Client: The target is a bacterial shikimate dehydrogenase substrate binding N-terminal domain-containing protein.

Target sequence: MTTDQKVGGSNPFGRTSTPSSAVKSESGCFPFPGVNSQGLAVREWDNRLVRDITKDTQLCISLSARPTSIGTRFHNHLYEALGLDFVYKAFTTTDITAAIAGVRGLGIRGCGVSMPWKEEVIALVDEMTPSASAIGSVNTIVNDEGRLVAYNTDVIALQAAEQFALYTGVRPSPEQVAEASRLSRA

Starting minibinder: MEEILKKLAEAAAKKDEKEFKKILKKSNFKPEAKELFELIFEVAEKRSKKKENKSLEKIRKKLKKSGDKESEYYFKTFFIYLDLSEIEKR

Predicted structure:
């Protein structure tokens, strides 16, 4: 059974509505007004599924003062399109030290960094790559089995696509990147 | 311009000094930028990431003090492509 949630990783918003219907689980295509007490008004099944989040699903995040959903939509669209067991969620924080400790301790695979934290994280990572050192700030952290490796991709076009490749090991095609970029801004 | 920087970074990732110098010689970079890239390749020849990173910090601070924004852009962009080339190589 598939839902219509095509993009928007780990934030499958479009679902507001729930199983407002039969206690027997899962039936049916939804109107989330369409679930009712006599059981699901169910008919044509939608075979599109939201990917299950399990103990093996990898998490990537971003940390910024004012998060947007652009990166979230970009990455989660590509995860779904490429069949990758990843989810992306944008965060804000007032305590960057605690946040990075969480990245390390929870095994969070990738962490984008935006203002105001790009320089403060330098003291919190285990390795600065030449790009991070040459620029003197960090916008990308990859957690390599507990070792936090810092990069900077800010200056080049399509920096989100390069972050995606660093996190997943998969390089999307130019067409896939273009589609994700359009959906991220829609 | 990004294409030239990408090719320089690819040559540096392979430690191909001949190709690196060939690209610089044919380029339209200003003499100051060519000197910068030769220094960068020399730094990249060092075997220790710690020494490399210290040298990069010194060069970054010198470029910022100079106010040469064009060379700052070349320097920063080169190392983004260098890191990406190293990942693709592996």
């Amino acid at each position: 059974m598939t839902t219509d949630q095509k993009v928007g990783g780990s934030n499958p918003f479009g679902r507001t509505s729930t199983p407002s219907s039969a206690v027997k689980s899962e039936s049916g295509c939804f109107p989330f007004p369409g679930v009712n007490s006599q059981g699901l008004a169910v008919r044509e099944w939608d075979n599109r599924l939201v990917r299950d989040i399990t103990k093996d699903t990898q998490l990537c995040i971003s940390l910024s003062a004012r998060p947007t959903s652009i990166g979230t939509r970009f990455h989660n669209h590509l995860y779904e399109a490429l069949g990758l067991d990843f989810v992306y969620k944008a965060f804000t924080t007032t305590d960057i030290t605690a946040a990075i400790a969480g990245v390390r301790g929870l095994g969070i695979r990738g962490c984008g960094v935006s203002m105001p934290w790009k320089e403060e994280v330098i003291a919190l990572v285990d390795e600065m790559t030449p790009s991070a050192s040459a620029i003197g700030s960090v916008n990308t952290i990859v957690n390599d089995e507990g070792r936090l490796v810092a990069y900077n991709t800010d200056v080049i076009a399509l920096q989100a696509a390069e972050q995606f490749a660093l996190y997943t090991g998969v390089r999307p095609s130019p067409e896939q990147v273009a589609e994700a970029s359009r959906l991220s801004r829609a | 311009m990004e294409e030239i920087l990408k090719k320089l970074a690819e040559a540096a990732a392979k430690k191909d000094e001949k190709e690196f110098k060939k690209i610089l010689k044919k380029s339209n970079f200003k003499p100051e930028a060519k000197e910068l890239f030769e220094l960068i390749f020399e730094v990249a020849e060092k075997r220790s990431k710690k020494k490399e990173n210290k040298s990069l910090e010194k060069i970054r601070k010198k470029l910022k003090k100079s106010g040469d924004k064009e060379s700052e852009y070349y320097f920063k962009t080169f190392f983004i492509y260098l890191d990406l080339s190293e990942i693709e190589k592996r």

Consultant: The structures and binding effects, however believable, are computed rather than measured.

Client: The first mutant changes the binder's N to F at position 53 and D to M at position 83. N53, in helix 4, hydrogen-bonds to the target's M128 backbone and S133; D83, in helix 5, to its T129 and S131. Would it outcompete the starting design?

Consultant: No, plausibly it would lose. No reliable pose emerges. Neither hydrophobic replacement can make those side-chain hydrogen bonds, though either edit could be responsible.

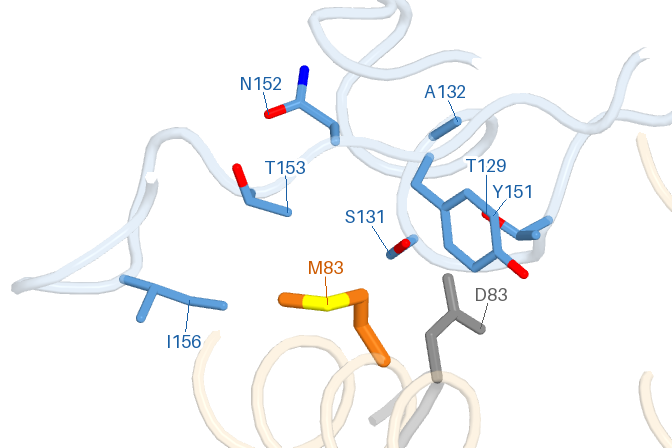
D to M at position 83 near target T129, S131 and Y151, with the old side chain gray, the new orange and target residues blue. These views use one predicted model apiece and draw its polar contacts as dashes; the text follows the consensus of the predictions, so the two can differ.

Client: Next come E to K at position 57, which lacks a lasting target contact, and L to I at position 84, which rests against target E162. Do they improve, impair or maintain binding?

Consultant: They likely improve it, making this the running best. K57 has no lasting contact either, and I84 still meets E162, so the contacts neither explain the gain nor single out an edit.

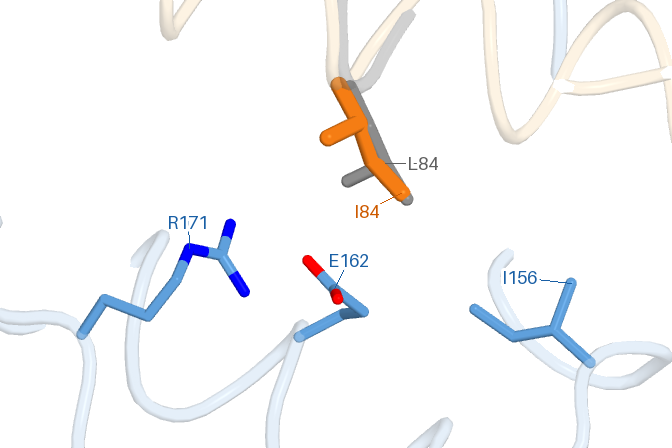
L to I at position 84, with target I156, E162 and R171.

Client: E88, in helix 5, forms a salt bridge with target R171. Is E to R at position 88 worth pursuing?

Consultant: No, it is predicted to bind worse. R88 pairs with target E162 but lies against R171, where repulsion probably outweighs the new bridge.

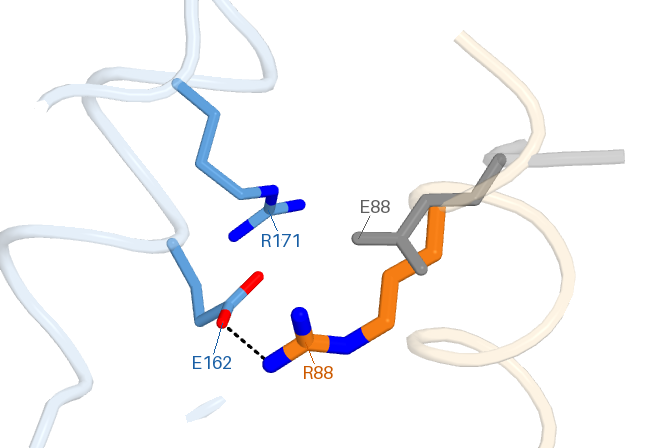
E to R at position 88, with target E162 and R171.

Client: F75, also in helix 5, leans on target A134. Would F to L at position 75 improve our hit?

Consultant: No, a large predicted setback, with no dependable pose. The smaller leucine may cover A134 poorly or give the binder's helices less support.

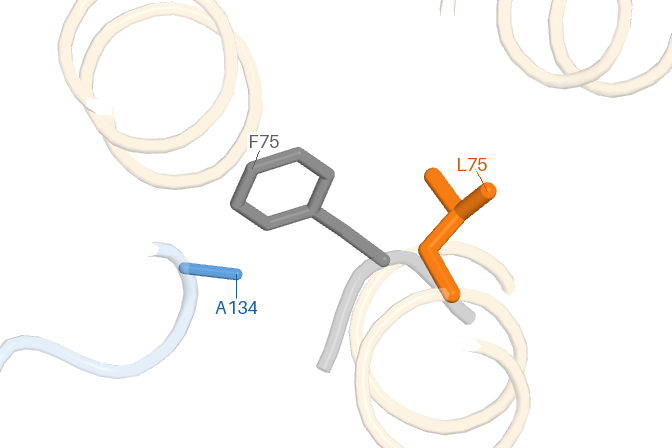
F to L at position 75, with target A134.

Client: E2, in helix 1, only grazes the target's V155, I156 and A157. Is E to W at position 2 favourable or unfavourable?

Consultant: Strongly unfavourable in the prediction, which finds no convincing pose. Such faint contacts don't explain so large a loss.

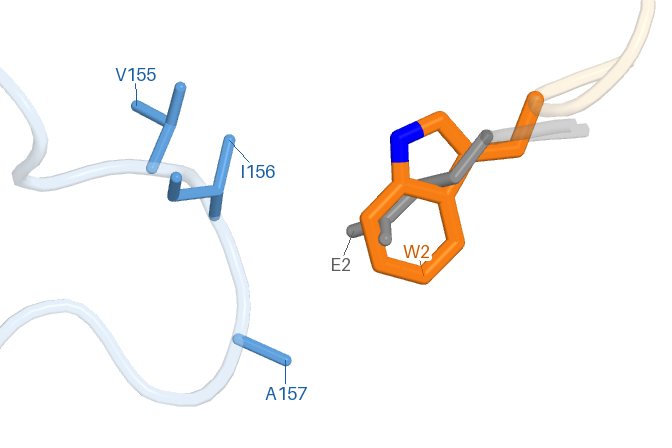
E to W at position 2, with target V155, I156 and A157.

Client: Would E to F at position 2, beside those same residues, outcompete the running best?

Consultant: No, plausibly it would lose badly, again without a settled pose. Both aromatics may be too bulky here, or the glutamate's charge may matter.

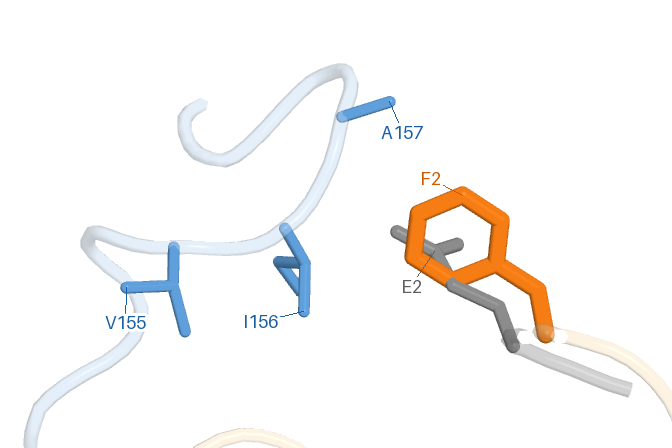
E to F at position 2, with target V155, I156 and A157.

Client: R60, in helix 4, hydrogen-bonds to the target's S133 backbone and lies against I135 and G136. What is your estimate for R to D at position 60?

Consultant: It likely impairs binding severely, and the pose becomes uncertain. Short, acidic aspartate probably cannot reach that surface, and it cannot donate a hydrogen bond to a backbone carbonyl.

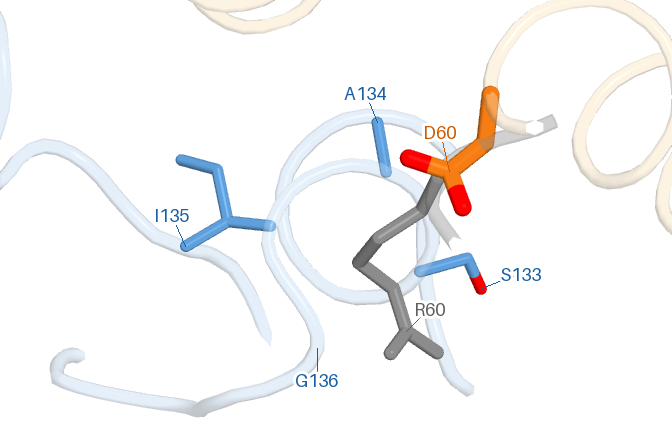
R to D at position 60, with target S133, A134, I135 and G136.

Client: Take E to M at position 52 with F to M at position 79. E52, in helix 4, brushes target P130, while F79, in helix 5, covers P130 and A134. Is the pair worth pursuing?

Consultant: No, it is expected to bind far worse, with no trustworthy pose. Losing a flat ring against proline could be costly, but the edits aren't separated.

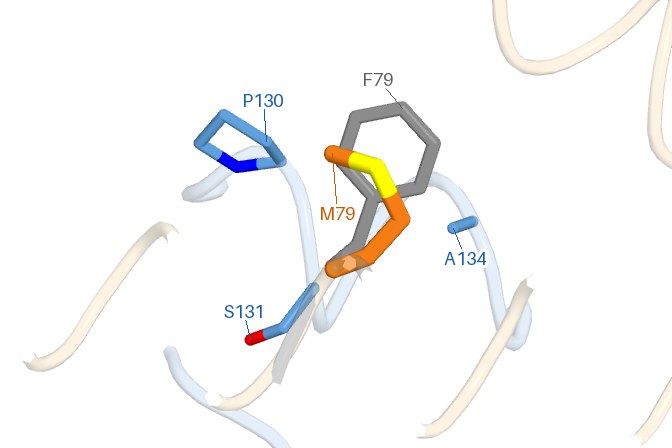
F to M at position 79, with target P130, S131 and A134.

Client: Would swapping in E to R at position 52, from that same light contact with P130, improve our hit?

Consultant: Yes, a large predicted improvement, and the new running best. R52 settles against P130, and the binder's E2 gains a hydrogen bond to the target's A157 backbone. Arginine's longer chain may seat the whole binder more snugly.

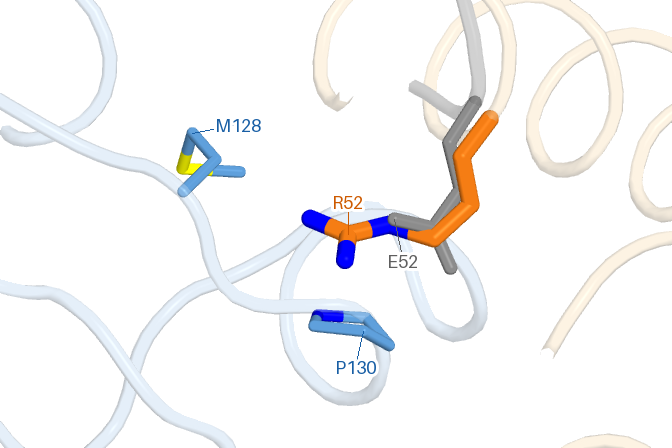
E to R at position 52, with target M128 and P130.

Client: Now K to S at position 76 and D to V at position 83. K76, in helix 5, contacts target I135 and V155; D83 bonds to T129 and S131. Favourable or unfavourable?

Consultant: Very unfavourable as modelled, leaving no credible pose. Serine lacks lysine's long hydrocarbon stretch and valine lacks aspartate's carboxylate, so either or both may be to blame.

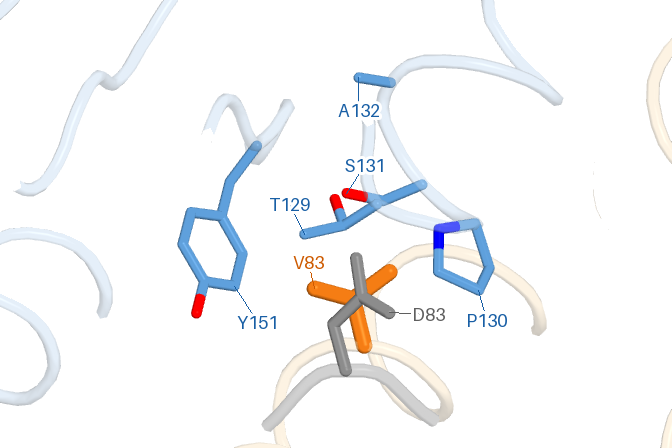
D to V at position 83, laid onto the earlier design's pose, with target T129, P130, S131 and Y151.

Client: Besides those bonds, D83 nestles against target P130 and Y151. Would D to E at position 83 outcompete the running best?

Consultant: No, plausibly it would lose by a wide margin, and its placement is unclear. The charge is unchanged, which suggests that length matters.

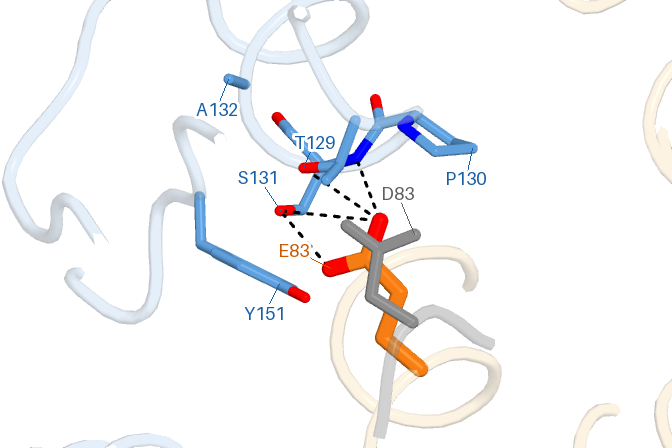
D to E at position 83, with target T129, P130, S131 and Y151.

Client: I87, in helix 5, sits against target Y151 and L166. How would I to R at position 87 affect binding?

Consultant: It likely improves it, and becomes the running best. R87 keeps the L166 contact, hydrogen-bonds to Y151 and forms a salt bridge with target D144, as does the binder's R90. These gains apparently outweigh repulsion from the target's nearby R109.

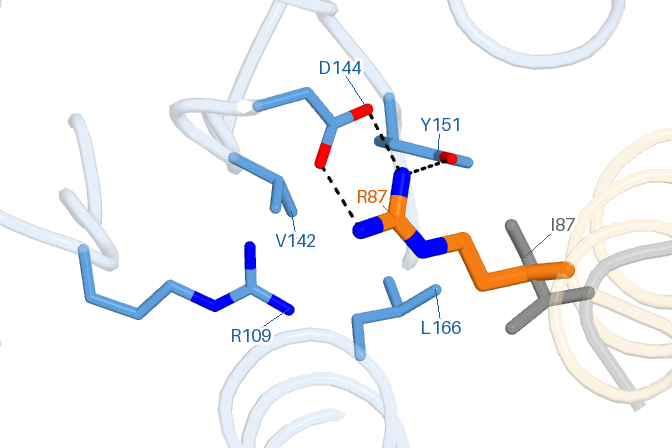
I to R at position 87, with target R109, D144, Y151 and L166.

Client: Consider D to E at position 83 with E to R at position 88. D83 still bonds to target T129 and S131, and E88 pairs with R171 close to the acidic E162. Worth pursuing?

Consultant: No, predicted binding is much worse, with no clear pose. Each edit also hurts alone in an earlier design, so extra length and charge repulsion may both contribute.

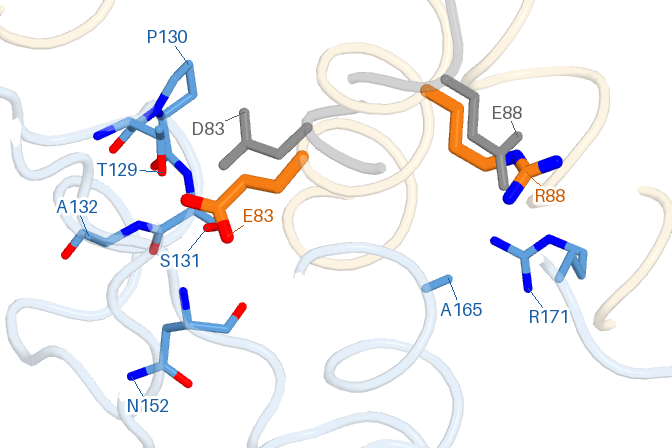
D to E at position 83 and E to R at position 88, laid onto the earlier design's pose, with target T129, S131 and R171.

Client: What about L to V at position 56 with R to F at position 87? L56, in helix 4, touches target P130 and S133; R87 engages D144, Y151 and L166. Would that improve our hit?

Consultant: No, it's predicted to be a lateral change, so the running best stays. V56 touches S133 and A134, F87 retains only L166, and the binder's N53 stops packing against S133. The contacts don't explain the tie; the edits might offset each other.

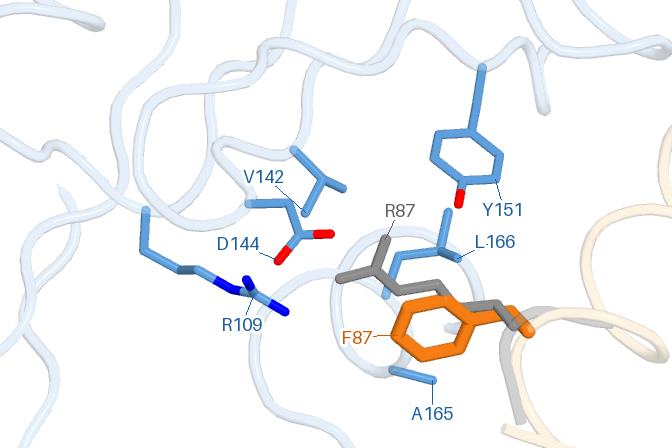
R to F at position 87, with target R109, D144, Y151 and L166.

Client: With R87 in place, is D to E at position 83 favourable or unfavourable? D83 still meets target T129, P130, S131 and Y151.

Consultant: Markedly unfavourable, by prediction. E83 keeps the hydrogen bonds but loses Y151, while R87 leaves D144 and Y151 for target E162, near the positive R171. The longer acid seems to disturb the surrounding fit.

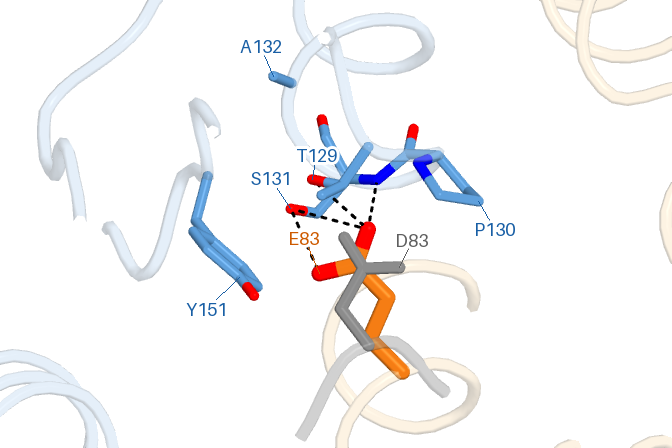
D to E at position 83, with target T129, P130, S131 and Y151.

Client: Which design is best overall?

Consultant: It carries E to R at position 52, E to K at position 57, L to I at position 84 and I to R at position 87. Its modelled interface is confident, and it is predicted to bind far better than the start.

Final sequence: MEEILKKLAEAAAKKDEKEFKKILKKSNFKPEAKELFELIFEVAEKRSKKKRNKSLKKIRKKLKKSGDKESEYYFKTFFIYLDISEREKR

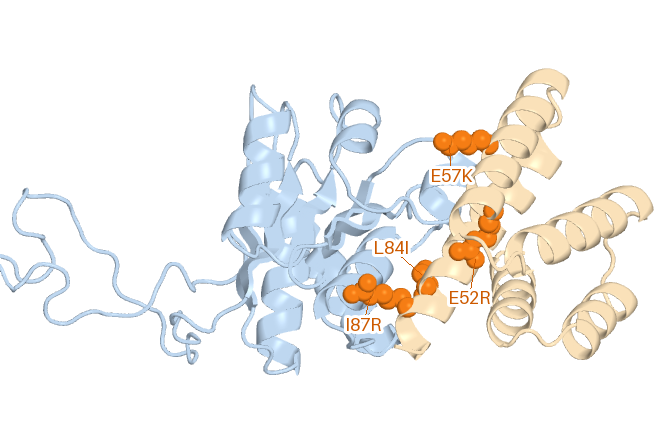
The final complex, with the target pale blue, the binder pale orange and side chains that differ from the start as orange spheres.

Client: What does this target want from a binder?

Consultant: The predictions favour binder helices 4 and 5 lying across the target's T129 to G136 stretch. They prefer a short acid at binder position 83 for T129 and S131, an aromatic at 75 over A134, and arginines at 52 against P130 and 60 against the S133 backbone. Arginine at 87 suits D144 and Y151, though phenylalanine ties when paired with V56, and glutamate at 88 suits R171.

The binder's polar N53, aromatic F79 and long K76 look worth keeping, but none is edited alone. Its I80 and Y81, against target I156, and K49, paired with E127, go untested. The predictions argue against lengthening D83, shrinking F75, reversing the charge at 60 or 88, and placing aromatics at position 2.